# Mutating a nanobody against a Thalassospira receiver domain

The target was the cyclic-phosphate processing Receiver domain-containing protein from Thalassospira.

Target sequence: MTYSLFIDDERFPVDDKAIIVRSVEAAIAYVRENGAPRHVSFDNDLGPGKREGWEFARWLVEYDLDLRRLPEDFTFSVHSQNCVRGPYIEGTLNRYLCDRQSDFTD

Starting nanobody binder, numbered sequentially along the chain: QVQLQESGGGLVAAGGSLRLSCAASGNVFGITRYGWYRQAPGKERELVASIDSGGGTTYADSVKGRFTISRDNAKNTVYLAMASLKPEDTAVYYCAAEGEVPLKLDPRGTYSVIYWGQGTQVTVSS

Structure prediction before any mutation:
Amino acid sequence: MTYSLFIDDERFPVDDKAIIVRSVEAAIAYVRENGAPRHVSFDNDLGPGKREGWEFARWLVEYDLDLRRLPEDFTFSVHSQNCVRGPYIEGTLNRYLCDRQSDFTD
Amino acid sequence: QVQLQESGGGLVAAGGSLRLSCAASGNVFGITRYGWYRQAPGKERELVASIDSGGGTTYADSVKGRFTISRDNAKNTVYLAMASLKPEDTAVYYCAAEGEVPLKLDPRGTYSVIYWGQGTQVTVSS
């Protein structure tokens, strides 16, 4: 089943069909129940004392690692205004997805 | 599962007033928050006002003091009263509702879906 995931504690997505999760825990649980998203839009700051969006980005890497559970056309975007963690999410996922594509062996 | 129908848009002179209505129907029990959004040509959709189930409200800075969001729970209707309208308020206005859904395998967990209306045009002439 194809869906887009929007992780943010406050905002609504522009995509009118996105599934909203308000915490890292809800995001992980949703993916476990419903399978891989085709797209994830990340916020980082999800409220005081809460796990942050970069932690979910790392979880997605581990989720994909051995079994390639994310679709080949998986994409992401970052809508966080956090000038440190936003780029961290982008770098983590871009590096992983680039390496995933280049790890082909016959 | 939830349908939203906006009404009350139209053409109005600068300084004038309008009241937008949004009627919600279908499975409205899980709705935790309503919002009014607007989108002007060539601009991104922006939150104008929101109201939660406890009556807490938020407003964009550009509309504070001029716009008021309210709800009538008996009618499942949310309103946006707009006063002192400016040409900059010209946009398509959308009603939105956040519907909370429990997860199947973790009954303590939830996710949300957004329901959107089709929009109503507000045009403020100078």
């Amino acid at each position: 089943m194809t869906y887009s995931l929007f992780i943010d504690d406050e905002r609504f997505p522009v995509d009118d069909k996105a599934i909203i999760v308000r915490s890292v825990e809800a995001a992980i649980a949703y993916v476990r129940e419903n399978g891989a998203p085709r797209h994830v839009s990340f916020d980082n700051d999800l409220g005081p004392g809460k796990r942050e969006g970069w932690e979910f980005a790392r979880w997605l890497v581990e989720y994909d690692l051995d079994l390639r559970r994310l679709p080949e056309d998986f994409t992401f975007s970052v809508h966080s205004q956090n000038c440190v963690r936003g780029p961290y999410i982008e770098g983590t996922l871009n590096r992983y997805l680039c390496d995933r594509q280049s790890d082909f062996t016959d | 599962q939830v349908q939203l129908q906006e009404s009350g848009g139209g053409l109005v002179a600068a300084g004038g007033s309008l009241r937008l209505s949004c009627a919600a129907s279908g499975n409205v029990f899980g709705i935790t928050r309503y919002g009014w959004y607007r989108q002007a040509p060539g601009k991104e959709r922006e939150l104008v006002a929101s109201i939660d189930s406890g009556g807490g409200t938020t407003y964009a800075d550009s509309v504070k003091g001029r716009f008021t969001i309210s709800r009538d729970n008996a009618k499942n209707t949310v309103y946006l009263a707009m006063a002192s309208l400016k040409p900059e308020d010209t946009a398509v206005y959308y009603c939105a509702a956040e519907g909370e859904v429990p997860l199947k395998l973790d009954p303590r967990g939830t996710y949300s879906v957004i329901y959107w209306g089709q929009g109503t045009q507000v045009t403020v002439s100078s």

All structures and binding effects described here were inferred by computation, not observed in experiments.

1. By prediction, arginine in place of the binder's Glu98, tyrosine in place of Asp106 and glutamine in place of Tyr111 appeared to compromise binding severely. No reliable pose emerged. In the starting design, which remained the current lead, Glu98 formed a salt bridge with target Arg22, so charge reversal may have brought repulsion. Asp106 had hydrogen-bonded through its backbone to target Glu33, and Tyr111 had rested against target Ile19 and Tyr30.

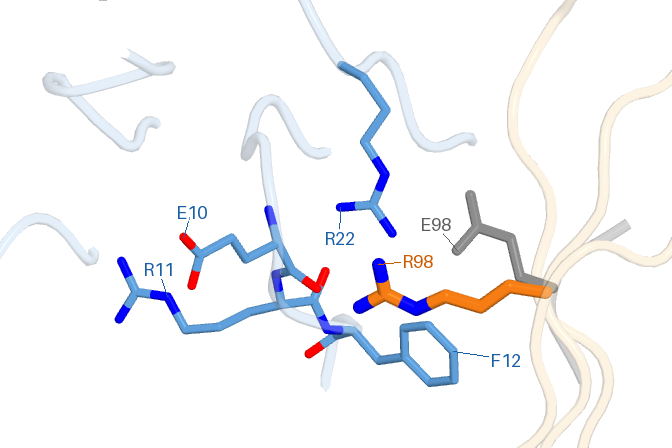
Arginine in place of Glu98, overlaid on the earlier pose near target Phe12 and Arg22, with old side chains gray, new ones orange and target residues blue. In every panel, a dashed line is a polar contact in that particular model; a bond that most other predictions lack is treated as absent in the text.

2. Lysine in place of Arg33, serine in place of Leu103, asparagine in place of Thr110 and histidine in place of Ser112 were together predicted to be strongly affinity-reducing. The mutant could not be placed with confidence. Arg33, in CDR1, had hydrogen-bonded to the target's Glu10 backbone, while Ser112 paired backbones with target Ile20. Leu103 had covered target Ala29, Tyr30 and Glu33, a helical patch that small, polar serine would probably fill poorly.

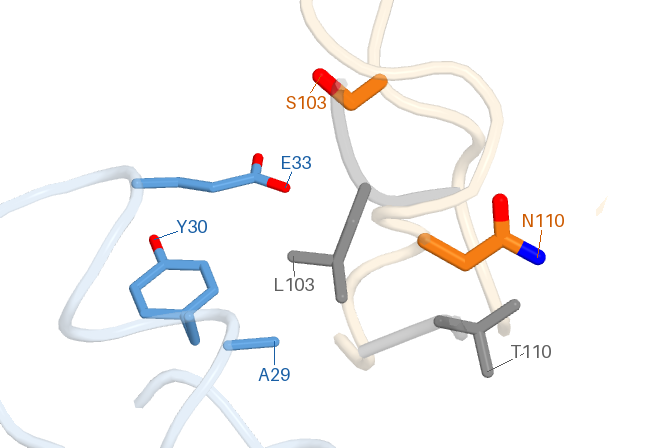
Serine and asparagine in place of Leu103 and Thr110, overlaid on the earlier pose beside target Ala29, Tyr30 and Glu33.

3. With serine in place of Thr110 and glycine in place of Ile114, the binder was expected to grip more tightly, and it became the current lead. Position 110 still only grazed target Ala26, and glycine gave up isoleucine's packing against target Phe12, Pro13 and Ile20. New hydrogen bonds may have compensated, joining binder Arg33 and Trp116 to the target backbone at Asp9 and Pro13, respectively.

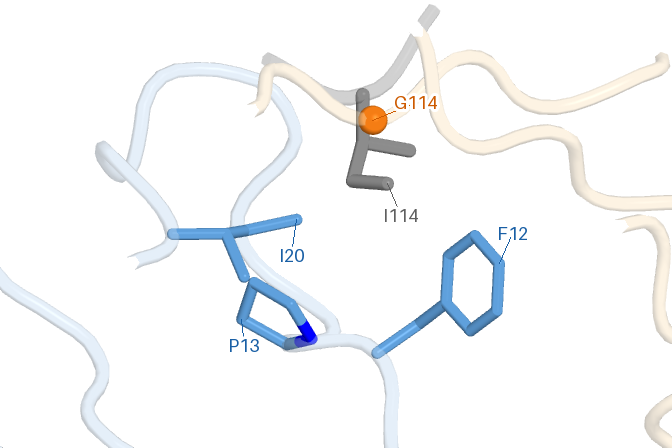
Glycine in place of Ile114, with target Phe12, Pro13 and Ile20.

4. Introduced into the current lead, arginine in place of Gly56, tyrosine in place of Gly99 and leucine in place of Gly109 gave an improved predicted affinity and were carried forward. Only Leu109, in CDR3, gained a steady contact, against target Glu25 in the helix. This plausibly helped, although the Trp116 hydrogen bond disappeared.

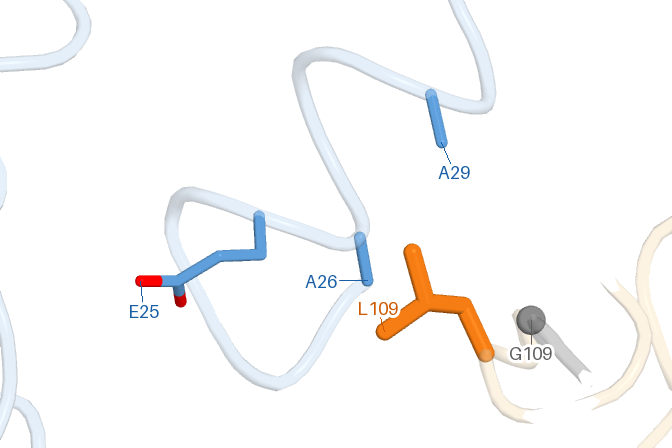
Leucine in place of Gly109, with target Glu25, Ala26 and Ala29.

5. For modelled binding, glutamate in place of Gly35, serine in place of Thr58, methionine in place of Leu109 and leucine in place of Gly114 were jointly beneficial, giving a new current lead. Flexible Met109 extended the helix contact to target Ala26 and Ala29. Glu35 settled against target Phe12, and Leu114 restored packing on target Phe12, Pro13 and Ile20. The added coverage probably outweighed losing position 58's faint touch on target Glu10 and a hydrogen bond from binder Tyr37 to the Phe12 backbone.

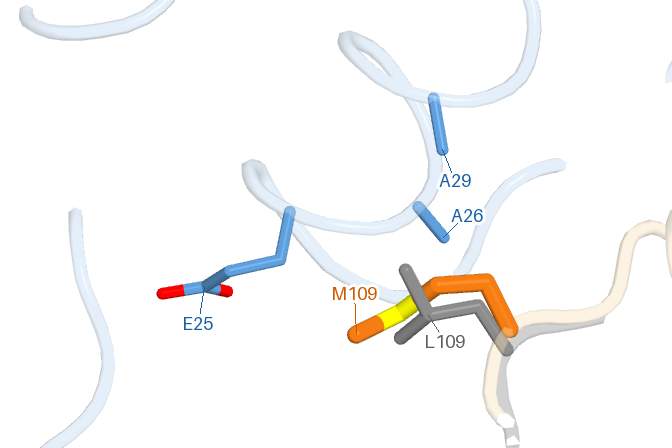
Methionine in place of Leu109, with target Glu25, Ala26 and Ala29.

6. In the model, glutamine in place of Arg33, methionine in place of Glu98 and isoleucine in place of Ser112 appeared to weaken binding greatly. Ile112 kept its backbone pairing and reached target Arg22, but the salt bridge to Arg22 and the hydrogen bond to target Glu10 vanished. Binder Tyr37, Ala96 and Leu114 also came away from target Phe12.

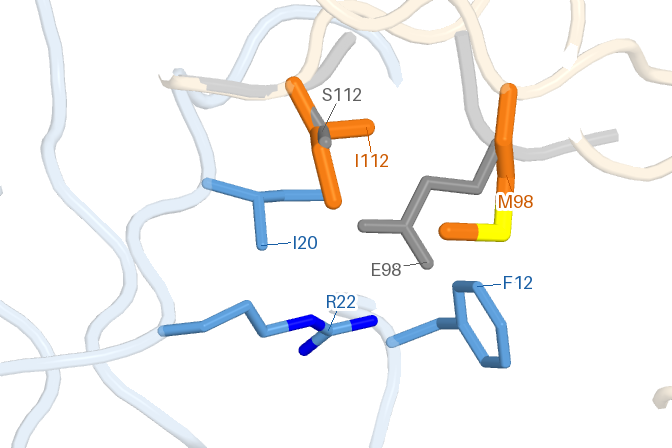
Isoleucine and methionine in place of Ser112 and Glu98, with target Phe12, Ile20 and Arg22.

7. Glycine in place of each of Glu35, Lys104 and Asp106 was predicted to be sharply affinity-reducing. Position 35 now only brushed target Phe12, and position 104 lost its backbone hydrogen bond to target Glu33. Binder Leu103 shifted from target Ala29 and Glu33 toward Ala26. The glycines may have loosened CDR3, and new contacts from framework Tyr37 and Leu47 did not compensate.

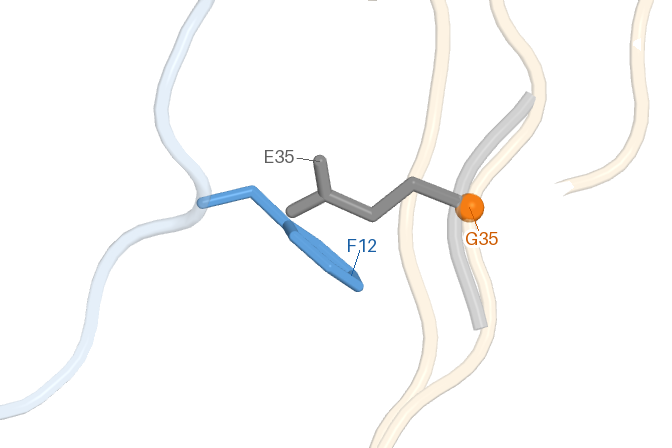
Glycine in place of Glu35 beside target Phe12, with the earlier binder overlaid on the new pose.

8. With tyrosine in place of Arg33, arginine in place of Lys104 and threonine in place of Tyr111, the binder was expected to grip far more loosely than the current lead. Its pose was uncertain, but threonine seemed too short to replace a ring spanning target Ile19 and Tyr30.

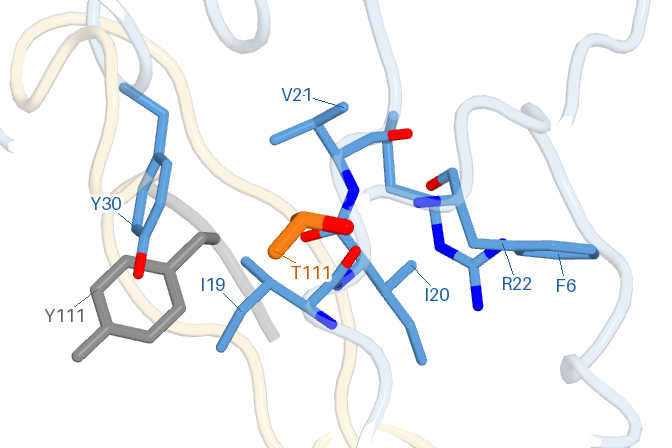
Threonine in place of Tyr111, overlaid on the earlier pose near target Ile19 and Tyr30.

9. Leucine in place of Arg33, isoleucine in place of Glu35, proline in place of Ala96 and valine in place of Leu114 gave a compromised predicted affinity. Leu33 and Ile35 both lay against target Phe12, but the hydrogen bond to target Glu10 was gone. Pro96 lost contact, and the shorter Val114 no longer packed against target Pro13 or Ile20.

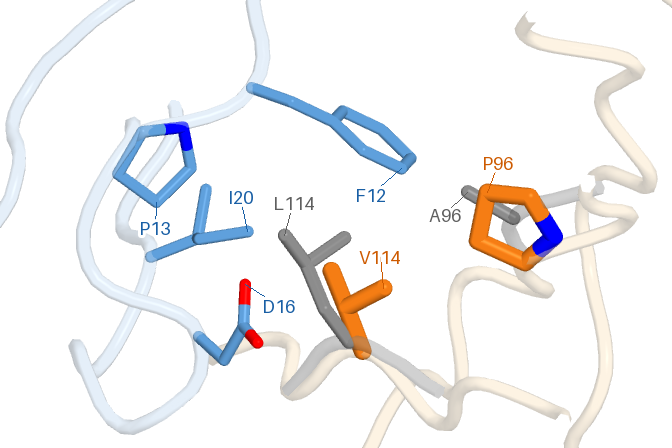
Valine and proline in place of Leu114 and Ala96, with target Phe12, Pro13 and Ile20.

10. For computed binding, leucine in place of Glu35, histidine in place of Arg56, tyrosine in place of Leu103 and isoleucine in place of Ser112 were highly detrimental. No dependable pose resulted. Tyrosine may have crowded the target helix where leucine had fitted, though the mutations could not be separated.

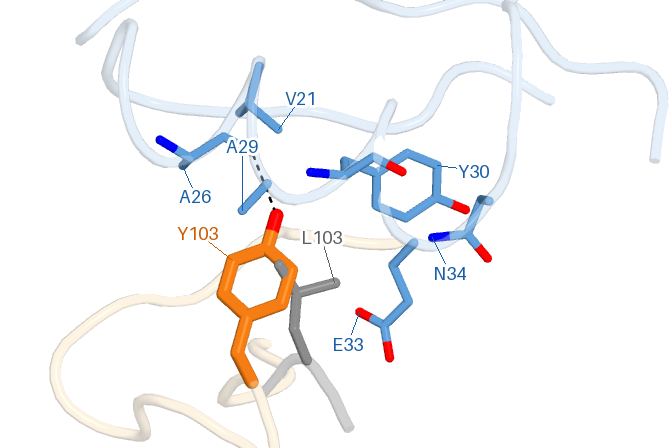
Tyrosine in place of Leu103, with target Ala29, Tyr30 and Glu33.

11. By prediction, phenylalanine in place of Ala97, isoleucine in place of Ser112 and lysine in place of Leu114 appeared to impair binding badly. Phe97 found no steady partner. Lys114 kept target Phe12 but lost Pro13 and Ile20, a nonpolar patch presumably ill-suited to a charge. Binder Arg33 and Glu35 also lost their holds on target Glu10 and Phe12.

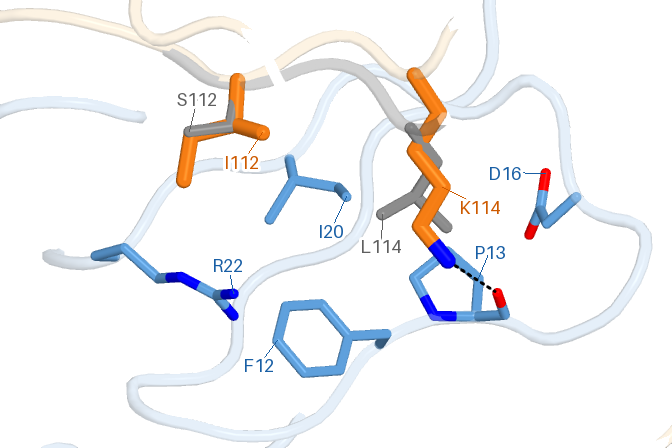
Isoleucine and lysine in place of Ser112 and Leu114, with target Phe12, Pro13, Ile20 and Arg22.

12. Aspartate in place of Glu98 and tryptophan in place of Met109 were computed to be strongly affinity-reducing. Yet Asp98 kept the salt bridge to target Arg22, and Trp109 covered the same helix residues as methionine. The contacts did not explain this result.

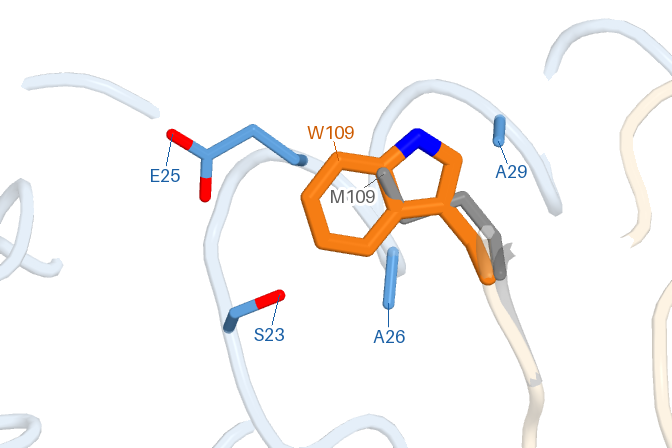
Tryptophan in place of Met109, with target Glu25, Ala26 and Ala29.

13. With asparagine in place of Glu35 and valine in place of Leu103, the binder was expected to grip more loosely than the current lead. Asn35 still met target Phe12, but valine fell short of target Tyr30. Binder Arg33 also lost its hydrogen bond, and Tyr37 left Phe12.

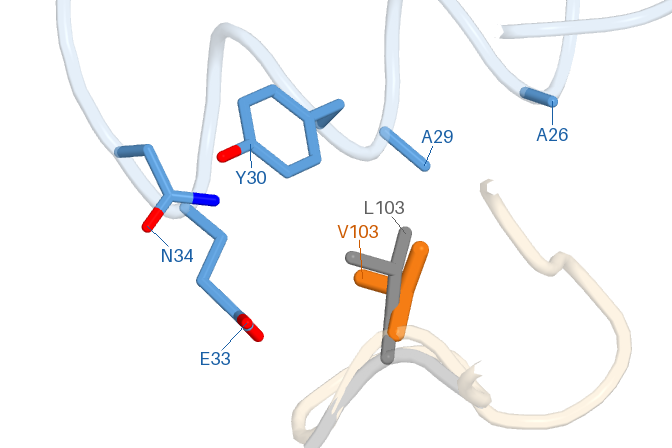
Valine in place of Leu103, with target Ala29, Tyr30 and Glu33.

14. Threonine in place of Arg33 and glycine in place of Glu35 gave a lower predicted affinity. Thr33 leaned on target Phe12 and no longer lay like-charged beside target Arg22. That relief apparently did not repay the lost hydrogen bond to target Glu10 and the packing surrendered at position 35.

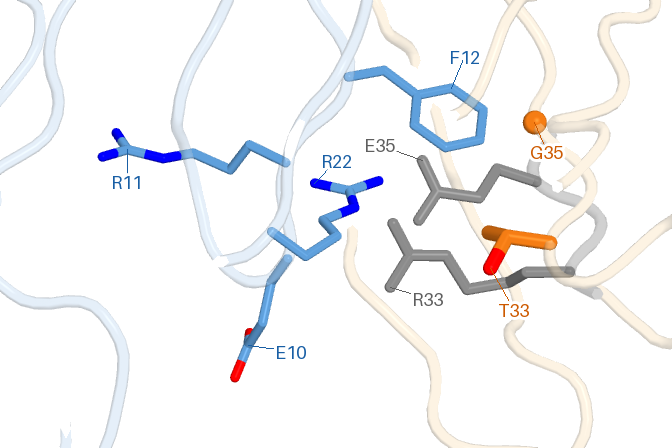
Threonine and glycine in place of Arg33 and Glu35, with target Glu10, Phe12 and Arg22.

15. For modelled binding, aspartate in place of Glu35, arginine in place of Tyr111 and tyrosine in place of Ser112 were very detrimental. The mutant had no trustworthy pose. A charge facing target Ile19, or added bulk at the backbone pairing with target Ile20, may have disturbed CDR3.

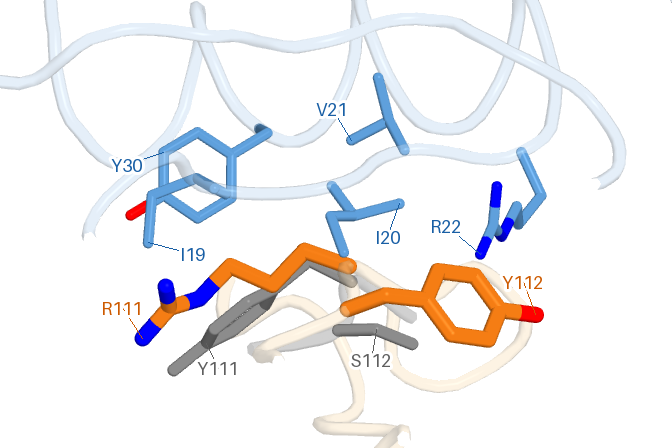
Arginine and tyrosine in place of Tyr111 and Ser112, overlaid on the earlier pose near target Ile19, Ile20 and Tyr30.

16. In the computation, arginine in place of Leu103, phenylalanine in place of Tyr111 and aspartate in place of Leu114 appeared to compromise binding heavily. The pose was again unresolved. Replacing packed leucines with charges seemed a likelier cause than removing tyrosine's hydroxyl.

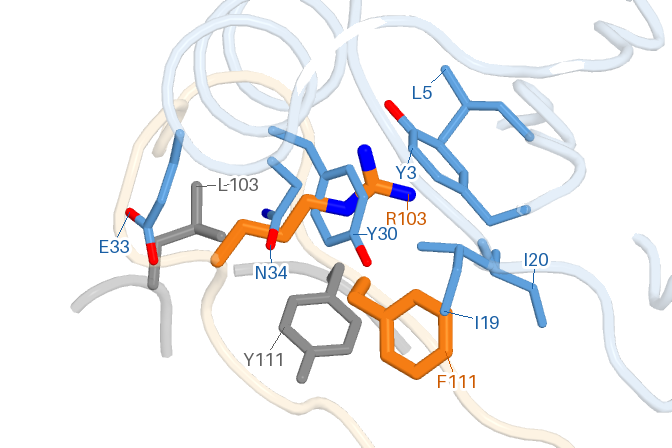
Arginine and phenylalanine in place of Leu103 and Tyr111, overlaid on the earlier pose near target Ile19, Tyr30 and Glu33.

17. Aspartate in place of Leu105 and isoleucine in place of Ser112 were predicted to be markedly affinity-reducing. Asp105 kept the backbone hydrogen bond to target Glu33 but exchanged packing for a probably repulsive negative charge. Ile112 again reached target Arg22, while binder Arg33 lost its hydrogen bond and Ala96 left target Phe12.

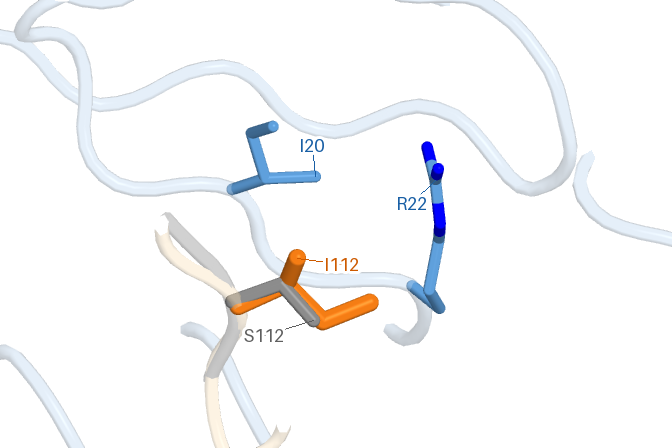
Isoleucine in place of Ser112, with target Ile20 and Arg22.

The best design was mutant 5, predicted to bind far better than the start, with a confidently modelled interface. It carried the mutations to Glu35, Arg56, Ser58, Tyr99, Met109, Ser110 and Leu114.

Final sequence: QVQLQESGGGLVAAGGSLRLSCAASGNVFGITRYEWYRQAPGKERELVASIDSGGRTSYADSVKGRFTISRDNAKNTVYLAMASLKPEDTAVYYCAAEYEVPLKLDPRMSYSVLYWGQGTQVTVSS

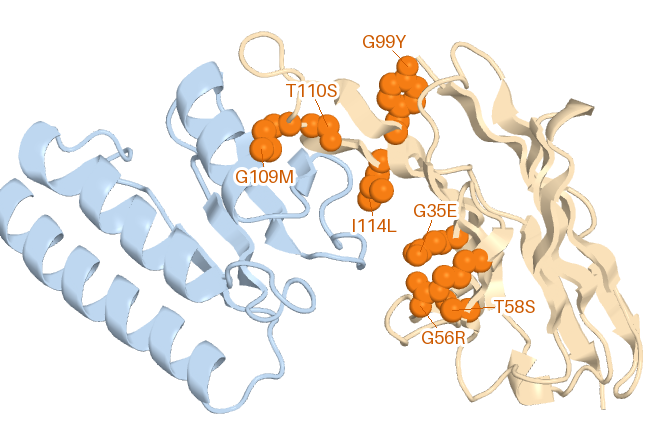
The final complex, with the target pale blue, the binder pale orange and side chains differing from the start as orange spheres.

The predictions favored a binder that enclosed target Phe12 with Glu35, Tyr37, Ala96, Glu98 and Leu114, supported by Arg33's hydrogen bond to the target's Glu10 backbone and Glu98's salt bridge to target Arg22. Along the target helix, they favored medium-sized nonpolar side chains, Leu103, Leu105 and Met109, with the binder backbone at 104 and 105 hydrogen-bonded to target Glu33. Along the target strand, they favored aromatic Tyr111 against Ile19 and neighboring Tyr30, and small Ser112 pairing backbones with Ile20.

They disfavored mutants with charges at binder positions 103, 105, 111 or 114, larger residues at 112, glycines at 104 and 106, or replacements for Arg33 or Glu98. Because every mutant combined several mutations, these preferences remained inferences about individual positions.